The starting design was a nanobody directed at a FeoA-like domain-containing protein from Marispirochaeta. It sat across a pair of target helices and the neighbouring strand and loops, with CDR3 running alongside the strand. Every structure and outcome described here is a model's prediction, unverified by experiment.

Target sequence: MESGINHPDHQLISLADVPPGAEVRIRSLRGGRGMRQRLLDLGVVPGEKIRVIRGGRGMPHVLMVKTSKIMLGHGIVRHILVSLSSSEDPPEEQN

Starting nanobody: QVQLQESGGGLVQAGGSLRLSCAVSGSVFRINLMDWYRQAPGKQRELVASLEDDGTTEYADSVKGRFTITRDNAKNTVYLQMNSLKPEDTAVYYCHADADLSGIRFAILDYWGQGTQVTVSS

The two are predicted to dock like this:
Amino acid sequence: MESGINHPDHQLISLADVPPGAEVRIRSLRGGRGMRQRLLDLGVVPGEKIRVIRGGRGMPHVLMVKTSKIMLGHGIVRHILVSLSSSEDPPEEQN
Amino acid sequence: QVQLQESGGGLVQAGGSLRLSCAVSGSVFRINLMDWYRQAPGKQRELVASLEDDGTTEYADSVKGRFTITRDNAKNTVYLQMNSLKPEDTAVYYCHADADLSGIRFAILDYWGQGTQVTVSS
Repeated sequence: MESGINHPDHQLISLADVPPGAEVRIRSLRGGRGMRQRLLDLGVVPGEKIRVIRGGRGMPHVLMVKTSKIMLGHGIVRHILVSLSSSEDPPEEQN
Repeated sequence: QVQLQESGGGLVQAGGSLRLSCAVSGSVFRINLMDWYRQAPGKQRELVASLEDDGTTEYADSVKGRFTITRDNAKNTVYLQMNSLKPEDTAVYYCHADADLSGIRFAILDYWGQGTQVTVSS
């Protein structure tokens, strides 16, 4: 359903396409139940802000999730859908 | 120790078919996805086909309709059926998996095979 709150300025991109240094907000996780549960256990949760520390062609992705660094393989990062974090967006993990 | 073993490569005439296999061995807690990549001389490695743990498949545009990825979950083996092969499909094909190992909590690791050569002649 394309309501008025789903404007293109919140377009989802794959975490695989996010350059190092960028901050993003997790929007959804694709994949099977096992893979999604594993990501949730690592703190890769819809609504969470994360920062890409390292990534790119031929390199594993290293993410900063809260205060922990996690490493994700090339395949799984394609299944993490994110939006680029705006400086005006409030952090969702302040609770 | 986790290892990926490709087989089924070789020389084939244009228009022909090959079936690649990739078996995962070793102590693996969970295979999250299995992929095929390929690398032609002087080119970057590119994703060819991907099979997620829920059965979802993805294909590079250049192979859609010609290649099919499947798996045998009981054997942790993935297959790539390659039909209507063209000379531009010539490459080393690599099996890839993202997997969890027991005892590794902050990483989901990449595993790569050594590759199998596919050569398509005119």

Residues are numbered sequentially along each chain, not by an antibody scheme. In CDR3, the backbones of Phe106 and Ile108 paired with the target strand at Met71, while Asp100 formed a salt bridge with the target's Arg38. Elsewhere, the binder's Asp35 and Glu58 paired with the target's Arg78 and Arg30, respectively. Each variant was compared with the working design, the best one so far.

With aspartate 110 changed to isoleucine, affinity for the target was predicted to fall. This CDR3 aspartate had packed against the target's Gly73 and His74, hydrogen bonding to the histidine's side chain and backbone. The variant had no reliable pose, plausibly because a hydrocarbon side chain cannot make those bonds.

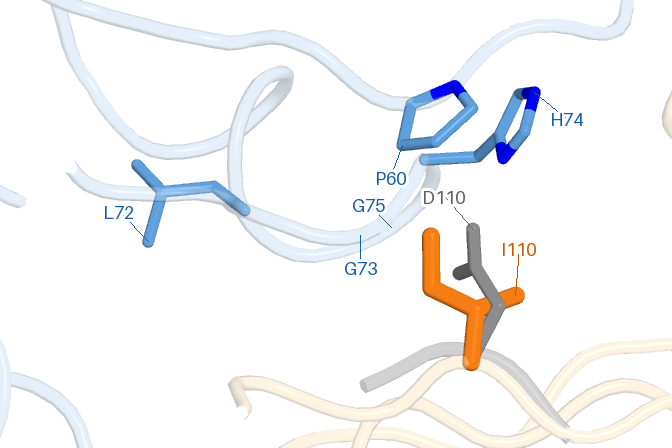
Aspartate 110 to isoleucine, overlaid on the earlier pose near Gly73 and His74, with the old side chain gray, the new one orange and target residues blue. Here and below, any dashes link polar atoms that lie close in one sampled model; a bond that most other predictions lack is treated as absent in the text.

For leucine 33 to tryptophan, the verdict was likely worse binding. In CDR1, Leu33 had rested on Gly75, in a target helix. The model could not place this variant with confidence, and the large indole ring may have been too bulky to lie so near the helix.

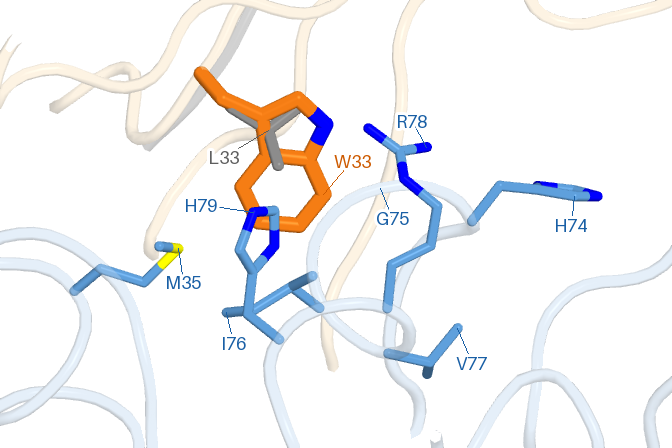
Leucine 33 to tryptophan, overlaid on the earlier pose near the target's Gly75 and Ile76.

Following the replacement of serine 50 with aspartate, the binder was expected to bind more strongly. The CDR2 serine had hydrogen bonded to the target's Arg78. Aspartate made that a salt bridge and added a hydrogen bond to His79, while the binder's His96 came to rest on the target's His74. A negative charge apparently suited this basic patch, and the variant became the working design.

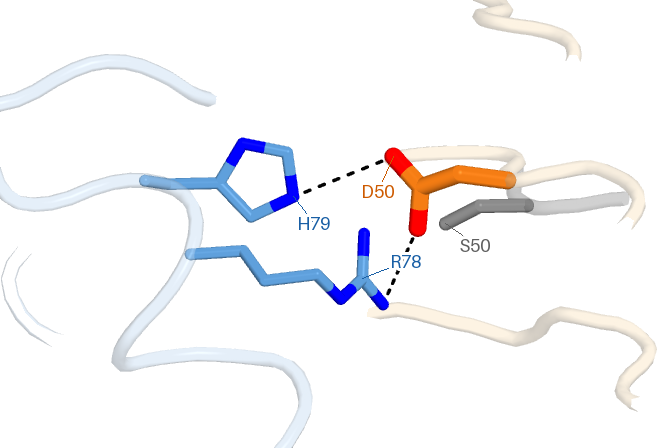
Serine 50 to aspartate, with the target's Arg78 and His79.

The phenylalanine 106 to tyrosine variant performed on a par with the working design in the predictions. This CDR3 position kept its backbone bond to the target's Met71 but stopped packing on Ile70, and the binder's His96 lost its contact. The side-chain packing seemed dispensable, but with nothing gained, phenylalanine stayed.

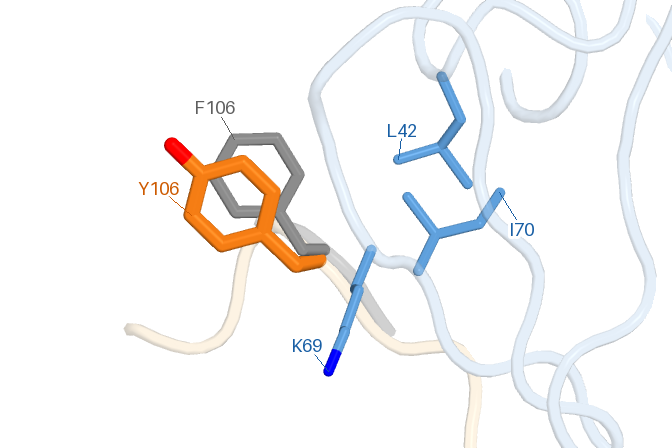
Phenylalanine 106 to tyrosine, near the target's Lys69 and Ile70.

Leucine 33 to asparagine was likely a setback. Where leucine had packed on the target's Gly75, the polar asparagine only grazed Met35, Ile76 and Arg78. The binder's Leu109 gained a contact with the target's Met71, but losses elsewhere included the bond from Asp50 to the target's His79. Leucine's nonpolar packing may have helped seat the surrounding residues.

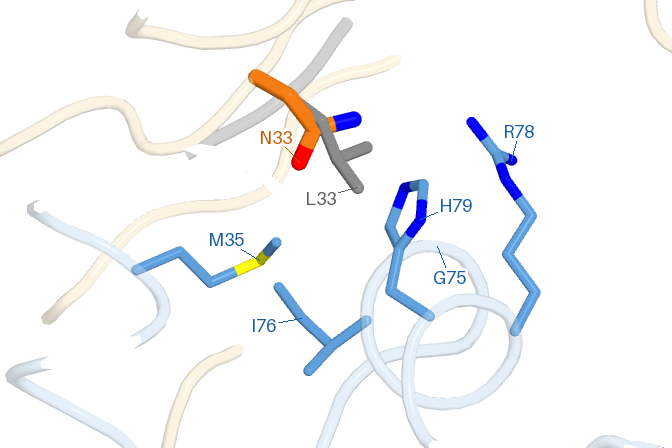
Leucine 33 to asparagine, near the target's Met35, Gly75, Ile76 and Arg78.

When alanine 107 was changed to glycine, predicted affinity stayed put. Both residues merely brushed the target around Arg38 and Met71, so the methyl group probably contributed little. Nearby in CDR3, Leu109 gained a contact while Arg105 and Phe106 lost contacts. Alanine was retained.

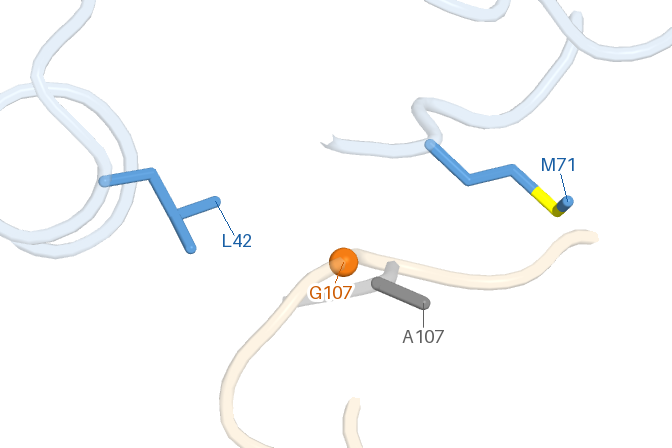
Alanine 107 to glycine, near the target's Leu42 and Met71.

The short version for isoleucine 108 to leucine was likely much worse binding. Ile108 had nestled among the target's Arg38, Leu42, Leu72 and Ile76, its backbone bonded to Met71 and Gly73. Leucine is just as large and similarly hydrophobic, yet gave no dependable pose. It branches one carbon farther from the backbone, which suggested that this pocket was sensitive to shape.

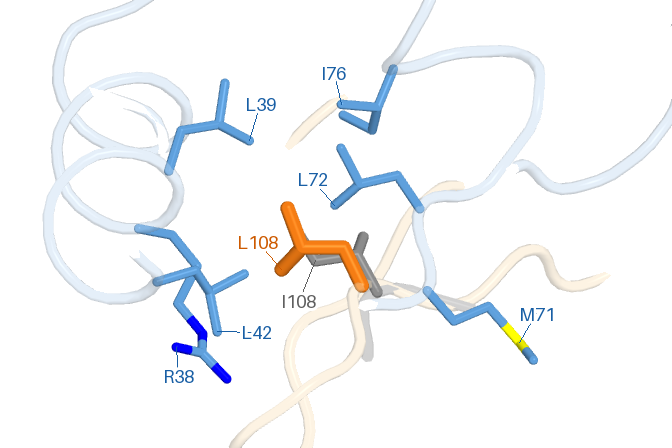
Isoleucine 108 to leucine, among the target's Arg38, Leu42, Leu72 and Ile76.

After isoleucine 108 was changed to phenylalanine, the binder was predicted to bind far more weakly. No convincing arrangement emerged. A broad, rigid ring probably could not occupy the space that isoleucine had filled.

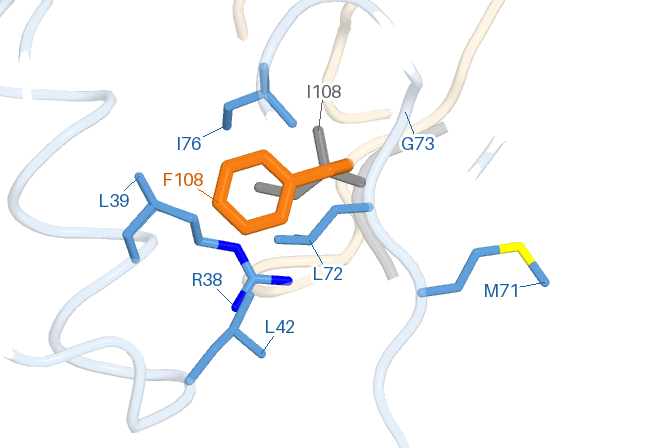
Isoleucine 108 to phenylalanine, overlaid on the earlier pose near the target's Leu42, Leu72 and Ile76.

In the model, the isoleucine 108 to glycine form did worse than the working design, and its placement was uncertain. Removing the side chain would have emptied the pocket and loosened the backbone that paired with the target strand.

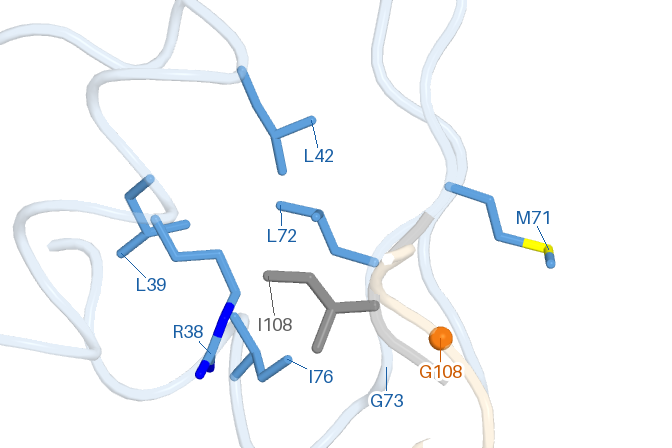
Isoleucine 108 to glycine, with the target's Met71, Leu72 and Gly73.

Isoleucine 108 to aspartate was probably a step backward, and it also lacked a trustworthy pose. Although the target's Arg38 was close, a carboxylate would presumably have been costly to bury against Leu42, Leu72 and Ile76. Isoleucine remained in place.

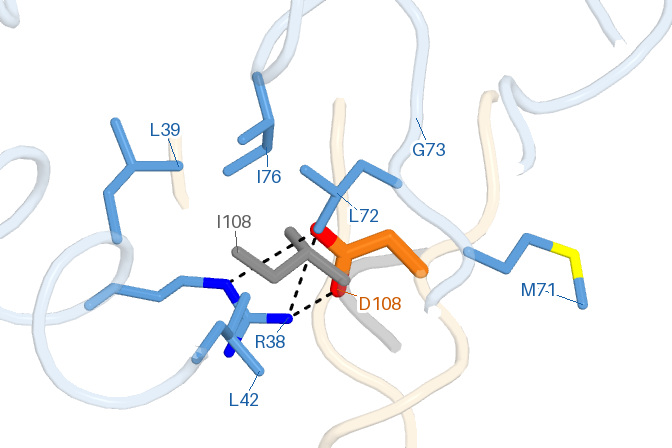
Isoleucine 108 to aspartate, near the target's Arg38, Leu42 and Ile76.

With aspartate 50 changed to alanine, affinity was expected to decrease. A methyl group could supply neither the salt bridge to the target's Arg78 nor the hydrogen bond to His79, and the model settled on no clear pose. This supported the idea that the carboxylate itself mattered.

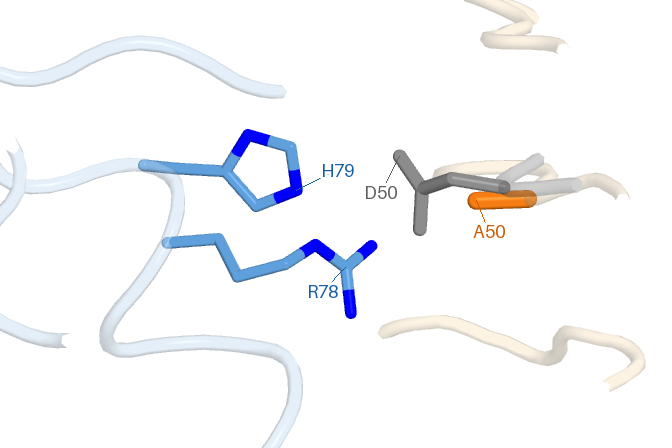
Aspartate 50 to alanine, with the target's Arg78 and His79.

For arginine 105 to serine, the forecast was poorer binding. Both residues hydrogen bonded through their CDR3 backbone to the target's Arg38, and serine removed a positive charge close to that arginine. Relieving repulsion would ordinarily help, so the contacts did not explain the result.

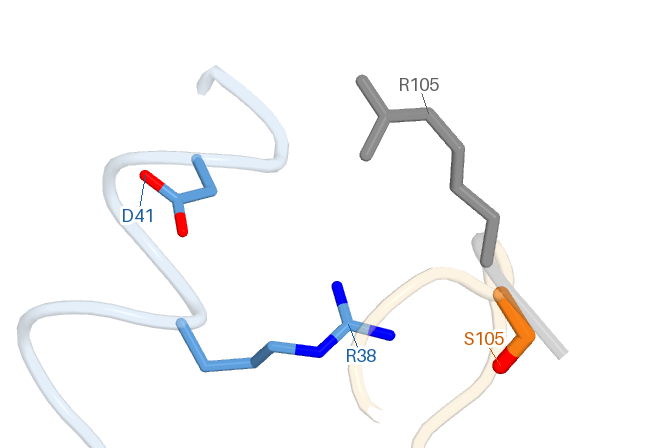
Arginine 105 to serine, near the target's Arg38 and Asp41.

Following the change of glutamate 52 to valine, modelled binding was stronger. The CDR2 glutamate had touched and hydrogen bonded to the target's His79. Valine gave up the bond but packed on Gly31, Met35 and His79, suggesting that a compact nonpolar group suited this spot better. The binder's Asn32, Asp54 and Ala107 also gained contacts, while Phe106 slipped off the target's Ile70. This became the working design.

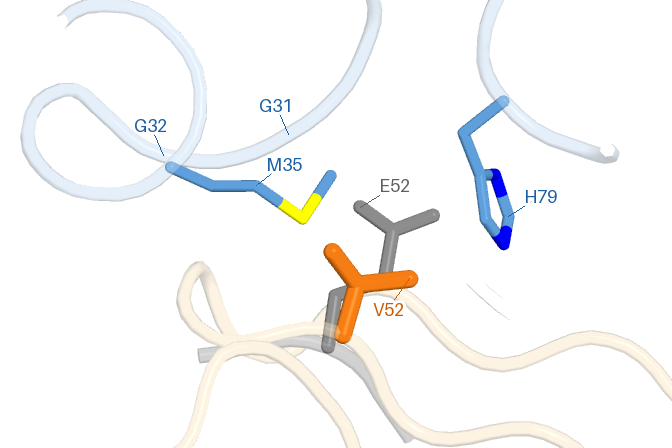
Glutamate 52 to valine, with the target's Gly31, Met35 and His79.

The aspartate 50 to glutamate form was computed to match the working design. The longer acid kept its bonds to the target's Arg78 and His79 and also packed on the histidine. However, the binder's Val52 lost touch with His79, and Glu58 lost its salt bridge to the target's Arg30. Charge seemed more important than length here, and aspartate stayed.

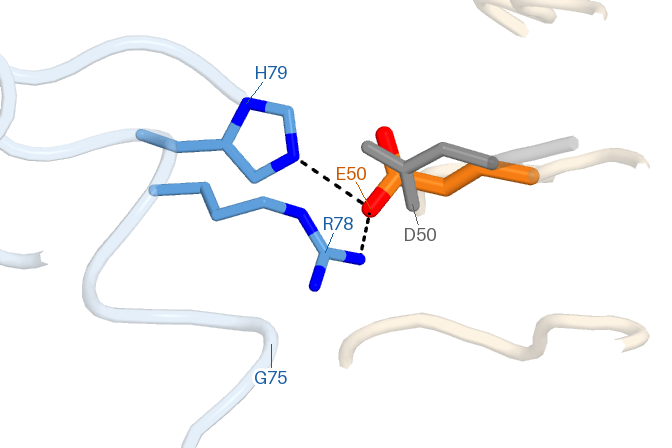
Aspartate 50 to glutamate, with the target's Arg78 and His79.

Asparagine 32 to phenylalanine was likely an improvement. The CDR1 asparagine had touched the target's Met35 and Ile76, whereas the ring lay along the helix bearing Gly34, Met35 and Arg38. Glycine leaves a helix surface open, and methionine and the arginine stem offer nonpolar partners, which probably favoured a flat aromatic group. The replacement was carried forward.

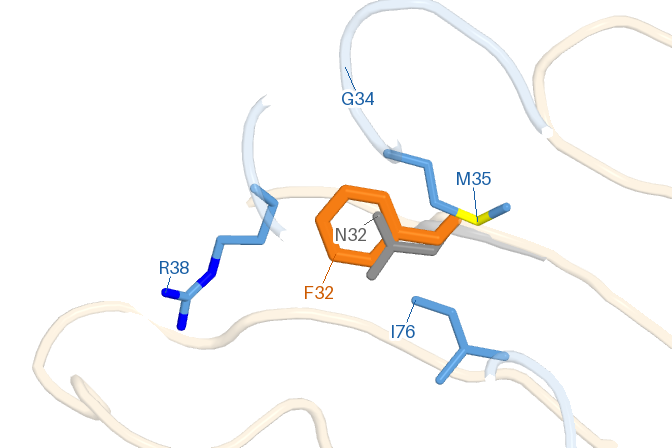
Asparagine 32 to phenylalanine, with the target's Gly34, Met35 and Arg38.

When leucine 33 was changed to arginine, predicted affinity dropped sharply. Leucine had by then been packing on the target's Gly75 and Ile76. Arginine reached instead to Met35 and His79, hydrogen bonding to the latter but bringing its positive charge near Arg78. The binder's Val52 lost its packing on Met35 and His79, and Tyr37 its bond to the target's His74. Repulsion and crowding probably outweighed the new contacts.

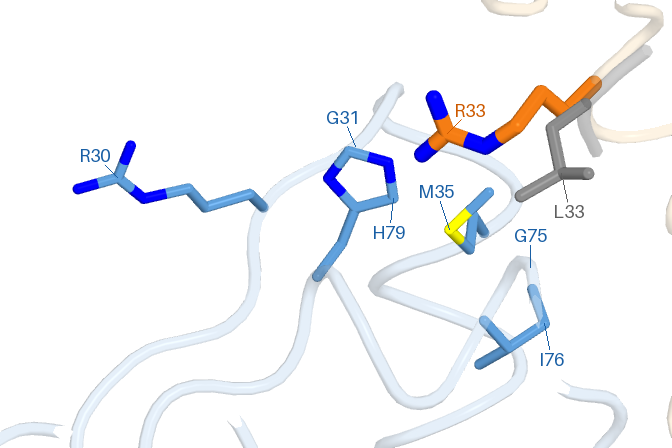
Leucine 33 to arginine, near the target's Met35, Gly75, Ile76 and His79.

In brief, phenylalanine 106 to leucine likely made no difference. Leucine preserved both the packing on the target's Ile70 and the backbone bond to Met71, although the binder's His96 and Asp110 lost interactions with the target's His74. As with tyrosine, the backbone seemed to matter most, and the working design was unchanged.

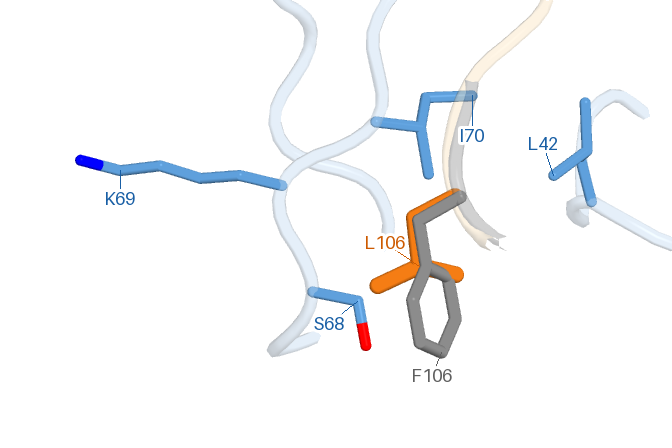
Phenylalanine 106 to leucine, near the target's Leu42 and Ile70.

After isoleucine 104 was changed to valine, the binder was expected to bind about as strongly as before. This CDR3 residue reached the target's Arg38 through its backbone, a bond that survived the shorter side chain. The binder's Tyr37 lost contact with the target's His74 at no apparent cost. Isoleucine was kept.

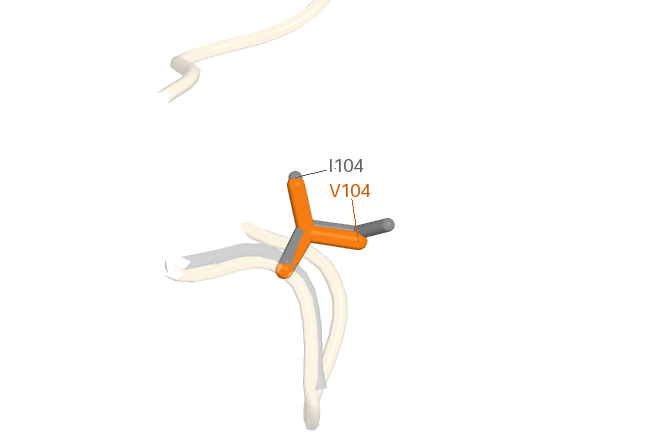
Isoleucine 104 to valine, with no target residue close enough to be drawn.

The best design overall combined serine 50 to aspartate, glutamate 52 to valine and asparagine 32 to phenylalanine. It was predicted to bind far better than the start, although its modelled interface was only moderately certain.

Final nanobody: QVQLQESGGGLVQAGGSLRLSCAVSGSVFRIFLMDWYRQAPGKQRELVADLVDDGTTEYADSVKGRFTITRDNAKNTVYLQMNSLKPEDTAVYYCHADADLSGIRFAILDYWGQGTQVTVSS

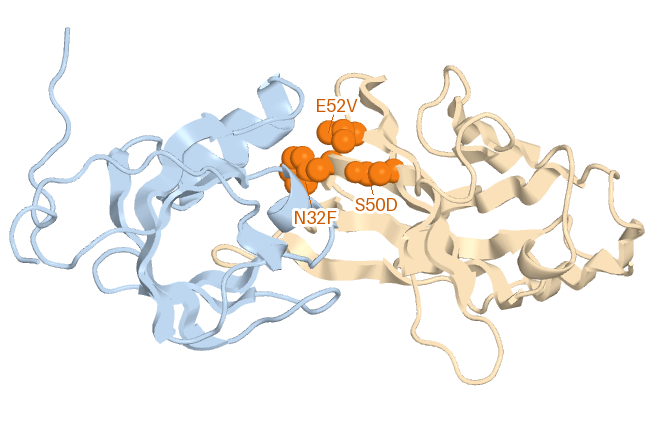
The whole final complex, with the target pale blue, the binder pale orange and the side chains that differ from the start as orange spheres.

For this target, the predictions favoured isoleucine at binder position 108, filling a hydrophobic pocket while the CDR3 backbone paired with the target strand. They favoured an acid at 50 facing the target's Arg78 and His79, and aspartate at 110 against its His74. Nonpolar packing was preferred from phenylalanine at 32, leucine at 33 and valine at 52, across the target surface around Met35 and Gly75. Binder positions 104, 106 and 107 tolerated the modest changes tried, while arginine beat serine at 105 for unclear reasons. The predictions argued against altering the size or shape of residue 108, removing the acids at 50 and 110, or putting a bulky or polar side chain at 33, above all a positive one close to the target's Arg78.